# Side-chain replacements in a minibinder against B0H94_103155

The target is the putative regulatory protein B0H94_103155 from Salsuginibacillus.

Target sequence: MNEKPINLGFGNMMPPGRIVSIVNSDSAPTKRLIQEARDRKMLIDVTNGRKTRSIILADSDHVILSAIQPETVAQRLHTTDEEE

Starting binder sequence: SIREIIDLMRELVRRGDMSRSTRMVLEILESMVEAGDSQAPVAARQFLRFLLRFERRRREEEEEQ

Co-folded model of the target and the binder:
Amino acid sequence: MNEKPINLGFGNMMPPGRIVSIVNSDSAPTKRLIQEARDRKMLIDVTNGRKTRSIILADSDHVILSAIQPETVAQRLHTTDEEE
Amino acid sequence: SIREIIDLMRELVRRGDMSRSTRMVLEILESMVEAGDSQAPVAARQFLRFLLRFERRRREEEEEQ
Repeated sequence: MNEKPINLGFGNMMPPGRIVSIVNSDSAPTKRLIQEARDRKMLIDVTNGRKTRSIILADSDHVILSAIQPETVAQRLHTTDEEE
Repeated sequence: SIREIIDLMRELVRRGDMSRSTRMVLEILESMVEAGDSQAPVAARQFLRFLLRFERRRREEEEEQ
């Protein structure tokens, strides 16, 4: 396969090319991003009830909440690029 | 430097006529850098990779017209 999806938690797979950005949940400016996505009904919560650690913006303008650390999501993107 | 990367991202967002959410991500990254957030380089590199792919695709579409 020339494209490998990455796991955002609990089997929620996403193609790596669809990811715009990965930001941590502890950043103070992120609450506005989350609230606006919620108001637009474009917030996707895949934390399965766990603490949100990553906020992921998709190229569809959806905002995804994941319980996986931002560094881990980024490493999974890097592993996909290497594929070796 | 991270500042140079931020300046490039700002230009790419401007040229690409990006969504409101994408422009908010730029603002978030700028705030992270100002606060010394250790995750700023990770977030910035992924964002820059996306912006460069977006700019390349946009230019290719213009050349087809």

All structures, and all judgments of whether binding rises, falls or holds steady, come from computation rather than measurement.

## E27F and F47W

The first design replaces the binder's E27, which forms a salt bridge with target R32 from helix 2, and F47, which packs against target V20 from helix 3. The calculation strongly disfavors it, and the starting binder remains the parent sequence. No reliable binding arrangement emerges. Lost charge pairing or crowding by the larger rings could be responsible.

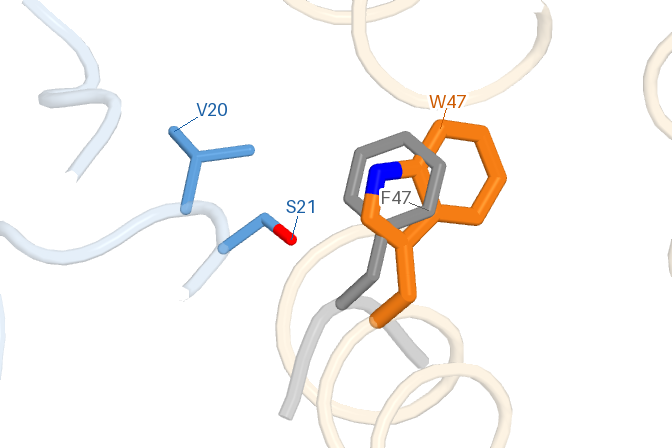
F47W beside target V20 and S21, with the old side chain in gray, the new one in orange and target residues in blue. Throughout, dashed lines are the polar contacts of just the one model drawn; the text goes by what most predictions agree on, which may be fewer bonds.

## Q39F

Q39, on binder helix 3, lies against target N24 and E71 and hydrogen-bonds to the latter. With phenylalanine here, the modelled interaction gets stronger, and this design becomes the parent sequence. The ring keeps both neighbors and also reaches target I22, P70 and A74, while binder M32 gains contact with target V23. Covering this largely nonpolar patch probably outweighs the lost hydrogen bond.

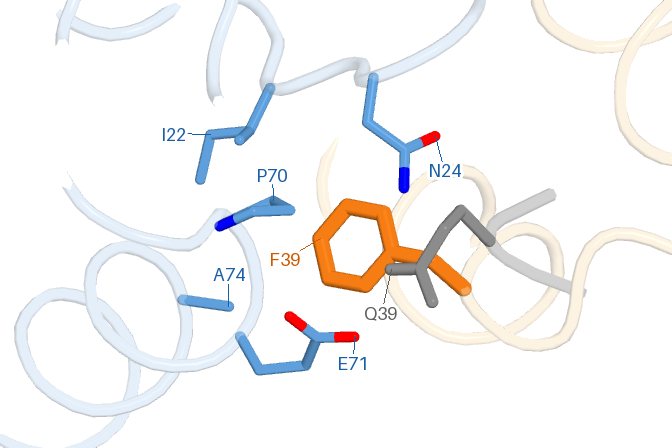
Q39F with target I22, N24, P70, E71 and A74.

## I28L and F39L

Leucine replaces both binder I28, which rests on target V23, P29, T30 and L33 from helix 2, and the newly introduced F39. The modelled interface deteriorates sharply. Binder L28 no longer reaches target L33, and L39 retains only target P70. Hydrophobicity alone appears insufficient, with the missing ring a likely part of the loss.

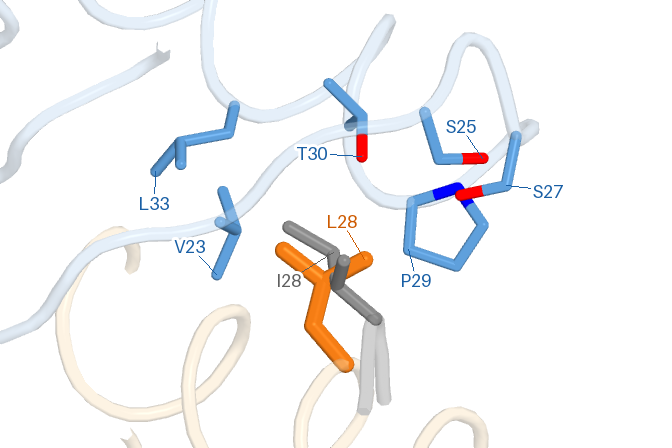
I28L with target V23, P29, T30 and L33.

## S19H, R20H, T22V and Q46W

In the parent sequence, loop residue S19 hydrogen-bonds to target D61, R20 forms a salt bridge with target E36, T22 grazes target V20 and L57, and Q46 lies against target L77. Replacing them together makes the modelled interaction much weaker. Binder H19 merely packs against D61, and H20 offers E36 a hydrogen bond in place of the salt bridge. Binder V22 stays marginal, while W46 adds target I22. The weakened polar pairings may contribute, but no replacement is isolated.

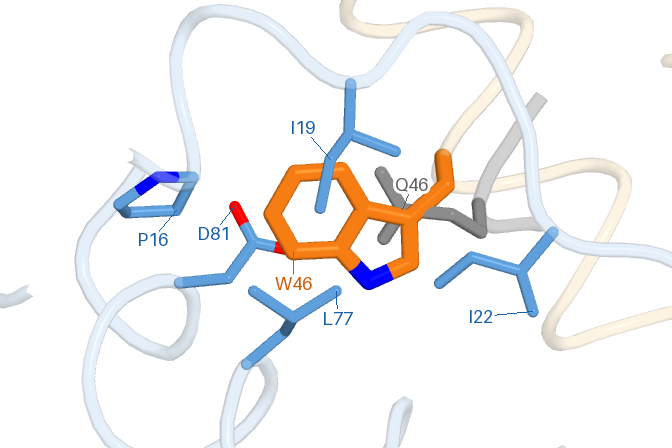
Q46W with target I19, I22 and L77.

## E27W, I28L, F39L and R49A

This design repeats the leucine replacements at the binder's packing positions 28 and 39. It also replaces binder E27 and R49, which form salt bridges with target R32 and D81, respectively. It is heavily disfavored by the calculation, and no dependable complex is predicted. The leucine pair already fares badly, so the result says little about the salt bridges.

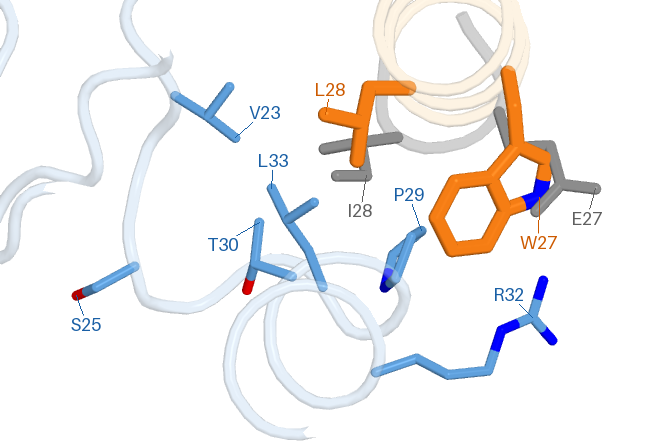
I28L and E27W with target V23, P29, T30, R32 and L33.

## I28M and Q46E

Methionine replaces binder I28 at the target's V23, P29, T30 and L33 patch, and glutamate replaces binder Q46 next to target L77. A large deterioration of the modelled interface follows. Binder M28 loses target T30 and L33, although E46 keeps L77 and gains a hydrogen bond to target H78. Flexible methionine may fill the patch poorly, and a charge beside L77 may also be costly.

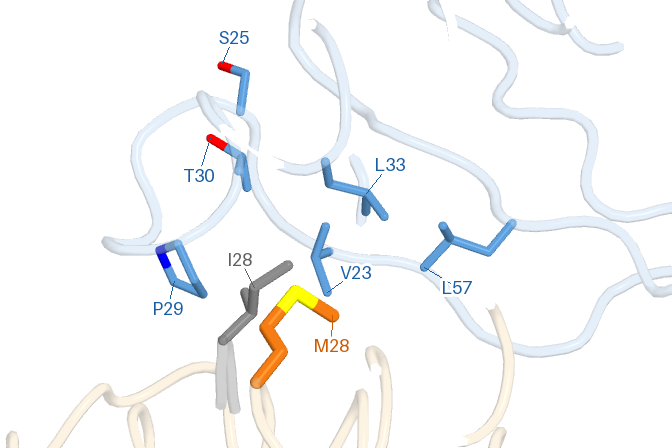
I28M with target V23, P29, T30 and L33.

## F39M and Q46E

Here the same replacement beside target L77 accompanies methionine in place of binder F39, whose ring spans target I22, N24, P70, E71 and A74. The modelled interaction gets weaker, though less severely than in the previous design. Binder M39 holds only P70 and E71, and E46 again bonds to target H78. Reduced coverage is a plausible cause, but the shared glutamate prevents a clean attribution.

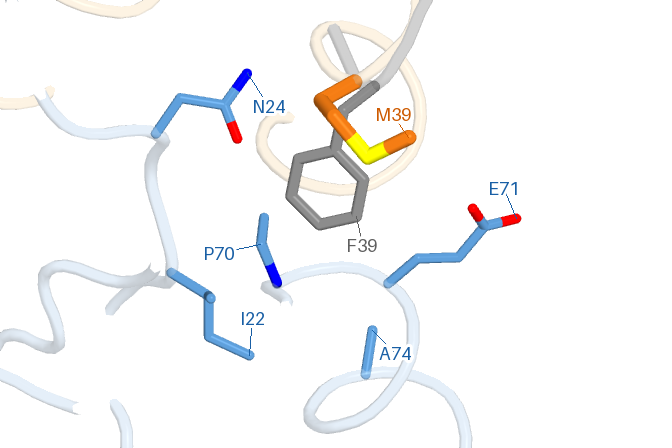
F39M with target I22, N24, P70, E71 and A74.

## T22V and V25L

Both replacements fall on binder helix 2, where T22 only brushes target V20 and L57, and V25 packs against target S21 and L57. The calculation favors the pair, which enters the parent sequence. Binder L25 spans target V20, V23 and L57, while V22 remains peripheral. Binder A43 and Q46 also gain hydrogen bonds, to target S21 and the I19 backbone respectively. Leucine's longer reach across the target's nonpolar strand residues is a likely explanation, although it is not tested alone.

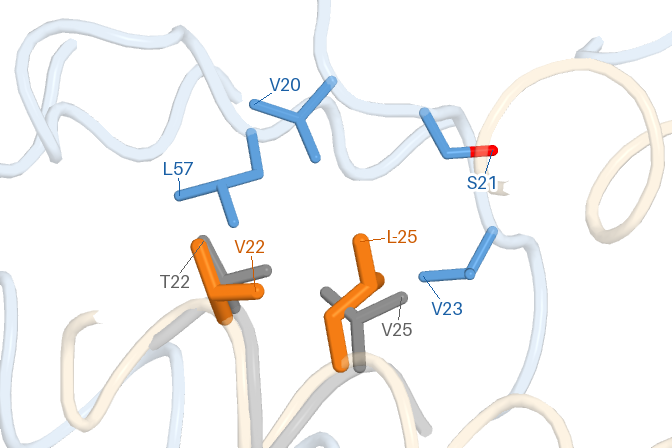
V25L and T22V with target V20, S21, V23 and L57.

## I28V and F50W

This design shortens binder I28, at the patch around target P29, and enlarges binder F50, which lies on target V20 and D59. The modelled interaction is essentially unchanged, so the parent sequence stays. Binder W50 keeps the same partners, and V28 loses only target L33. That contact therefore seems dispensable here. Valine shares isoleucine's branching near the backbone, which may suit this site better than leucine or methionine.

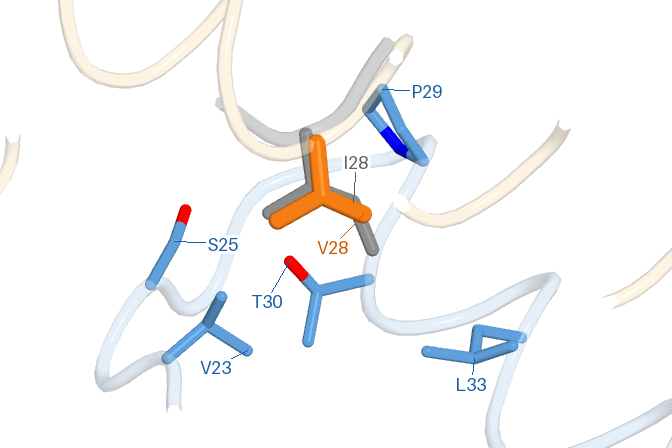
I28V with target V23, P29, T30 and L33.

## V22L and F39Y

Binder V22, at the edge of target L57, becomes leucine, and F39, on the patch around target P70, gains a hydroxyl. The modelled interface deteriorates markedly. Binder L22 now packs against target V20. Binder Y39 hydrogen-bonds to the target's I22 backbone but loses N24 and A74, and the bond between binder S19 and target D61 disappears. Either the added bulk or the hydroxyl may disturb how the helices sit.

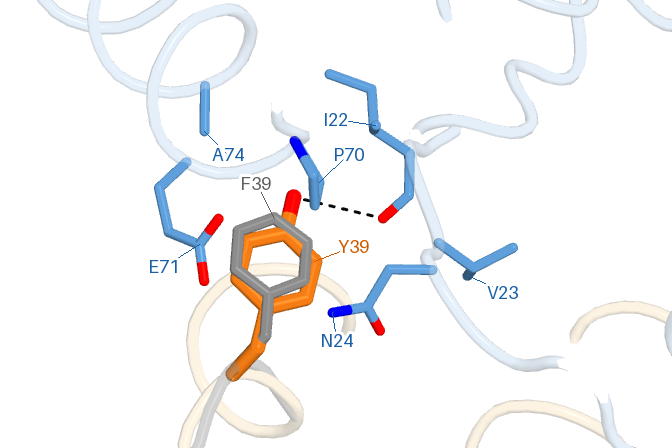
F39Y with target I22, N24, P70, E71 and A74.

## M24L and R53H

Binder M24 packs against the target helix at R32, L33 and E36, whereas R53 scarcely meets target G17. The calculation shows no clear preference for their replacement, and neither change is kept. Binder L24 retains R32 and L33, and H53 has no persistent partner. The retained packing apparently suffices.

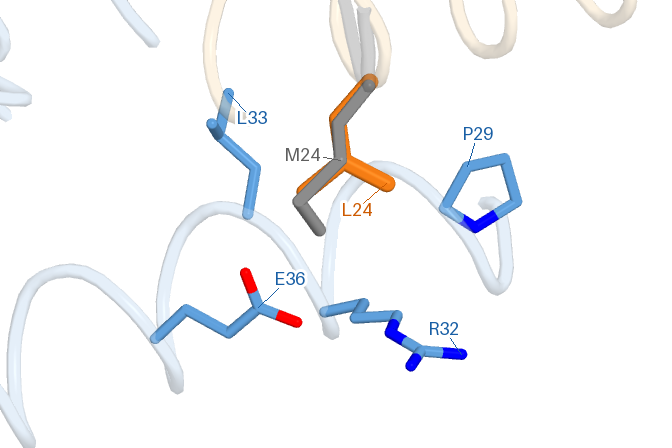
M24L with target R32, L33 and E36.

## S21P, P41R, Q46L and F47L

Binder S21 hydrogen-bonds to target R40 and D61 and touches L57, while P41 has no lasting target contact. Binder Q46 bonds to the target's I19 backbone and packs against its S21 and L77, and F47 rests on target V20. With these replacements the modelled interface improves, giving a new parent sequence.

Binder P21 packs against target L57 and D61, and L46 covers target S21, I22, L77 and T79. Binder R41 makes no regular contact, L47 makes only faint ones, and R20 loses its salt bridge with target E36. Nonpolar packing may more than repay the lost polar bonds, and proline may fit better at the start of helix 2 than at position 41. The individual contributions are unresolved.

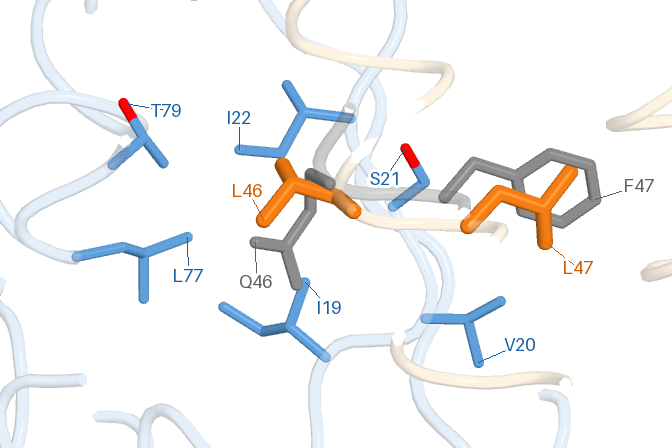
Q46L and F47L with target V20, S21, I22, L77 and T79.

## R49G

In the current parent sequence, binder R49 only skims target T79. Replacing it with glycine leaves the modelled interaction about as strong, and the change is not adopted. Binder G49 has no stable target contact, suggesting that the arginine contributes little at this stage.

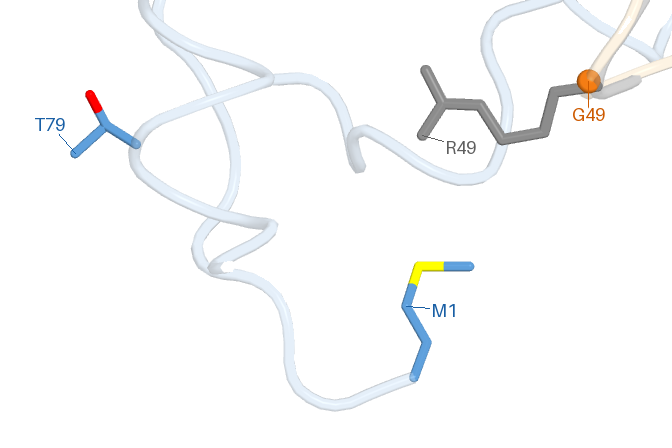
R49G with target M1 and T79.

## L29V and S31D

On binder helix 2, L29 has no consistent target partner, and S31 lightly touches target A28 and P29. The design is neither favored nor disfavored by the calculation, so the parent sequence stands. Binder V29 grazes target V23, and D31 grazes target P29. Both positions appear peripheral, and a restored salt bridge between binder R20 and target E36 brings no evident gain.

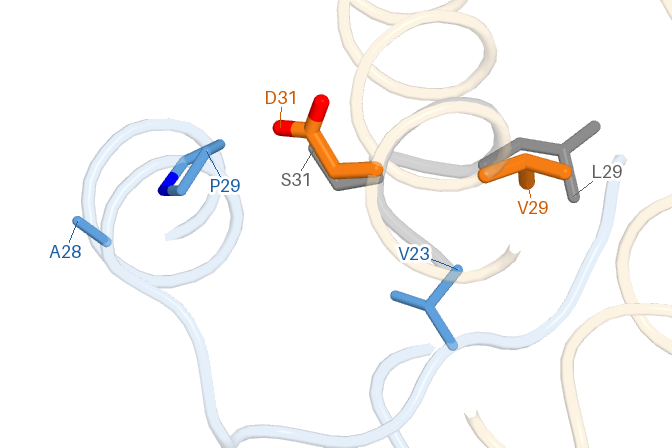
S31D and L29V with target V23, A28 and P29.

## I28S, F39Y, L46K and R53K

These replacements affect binder I28 on target V23, A28, T30 and L33; F39 on target I22, P70, E71 and A74; and L46 on target S21, I22, L77 and T79. They also remove binder R53, now hydrogen-bonded to the target's G17 backbone. The modelled interaction becomes far weaker. The binder shifts, leaving its Y39 and K46 without steady partners and its S28 and K53 with only glancing contacts. Making the main nonpolar anchors more polar together probably undermines the fit.

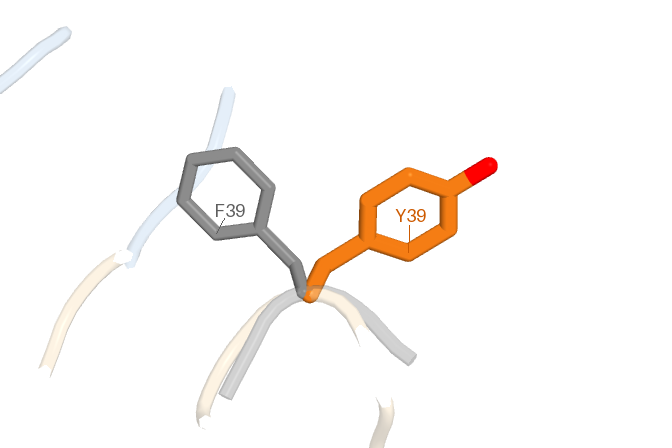
F39Y, with the old binder laid onto the new pose and no target residue near enough to draw.

## V42H and A43Y

On binder helix 3, V42 lies just within reach of target A74 and T79, and the A43 backbone hydrogen-bonds to target S21. The calculation strongly disfavors the replacements and finds no convincing bound arrangement. The larger rings may prevent the helix from approaching the target strand, though either could be responsible.

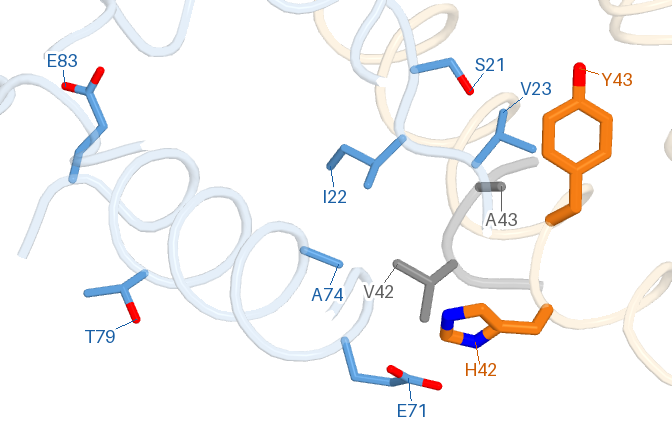
A43Y and V42H with target S21, I22, V23, A74 and T79.

## R45K

Binder R45, on helix 3, makes no sustained contact with the target. With lysine in its place, the modelled interface holds steady and the parent sequence is retained. Binder K45 also lacks a partner, as expected for a like-charged exchange outside the interface.

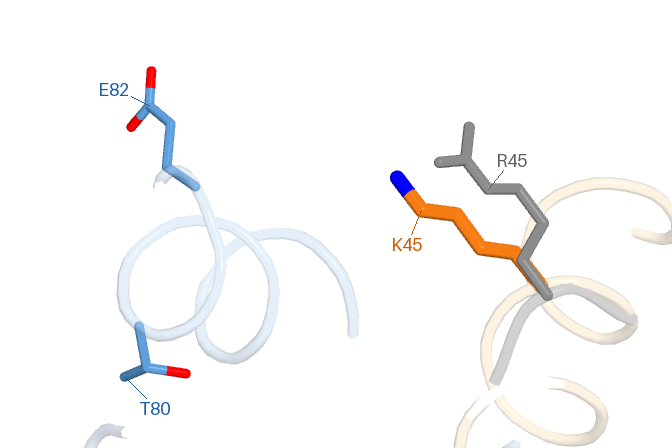
R45K with target T80 and E82.

## The resulting binder and what the target prefers

The best design carries S21P, T22V, V25L, Q39F, P41R, Q46L and F47L. Its interface is confidently modelled, and its predicted binding is far better than that of the starting binder.

Final binder sequence: SIREIIDLMRELVRRGDMSRPVRMLLEILESMVEAGDSFARVAARLLLRFLLRFERRRREEEEEQ

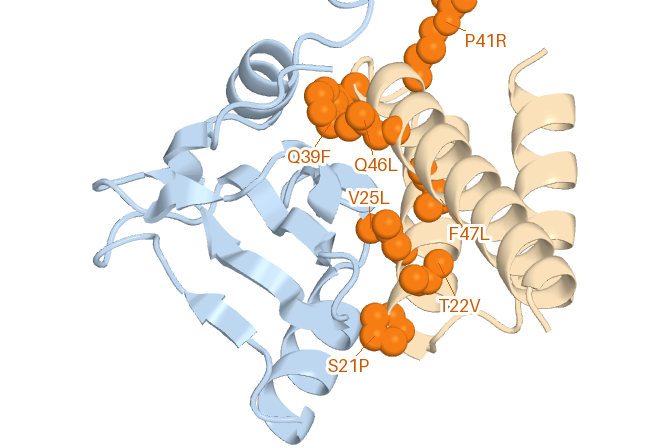
The final complex, with the target in pale blue, the binder in pale orange and side chains that differ from the start as orange spheres.

The predictions favor closely fitted nonpolar side chains on binder helices 2 and 3. The clearest preference is phenylalanine at binder position 39, against target I22, P70, E71 and A74. Leucines at binder positions 25 and 46, each introduced alongside other replacements, cover the target surfaces around V23 and L57 and around I22 and L77. Binder position 28 appears to suit isoleucine or valine, near target V23 and T30.

Supporting packing comes from the binder's P21, methionine or leucine at 24, M32, and an aromatic residue at 50. Hydrogen bonds link binder S19 to target D61, binder D37 to target N24 and S27, the binder A43 backbone to target S21, and binder R53 to the target G17 backbone. Binder positions 29, 31, 45, 49 and 53 tolerate the changes tried in the neutral designs.

The calculations caution against leucine, methionine or tyrosine at binder position 39; leucine, methionine or serine at 28; charge or tryptophan at 46; and large rings at 42 and 43. These warnings all come from combined replacements, so they apply less firmly to any single residue.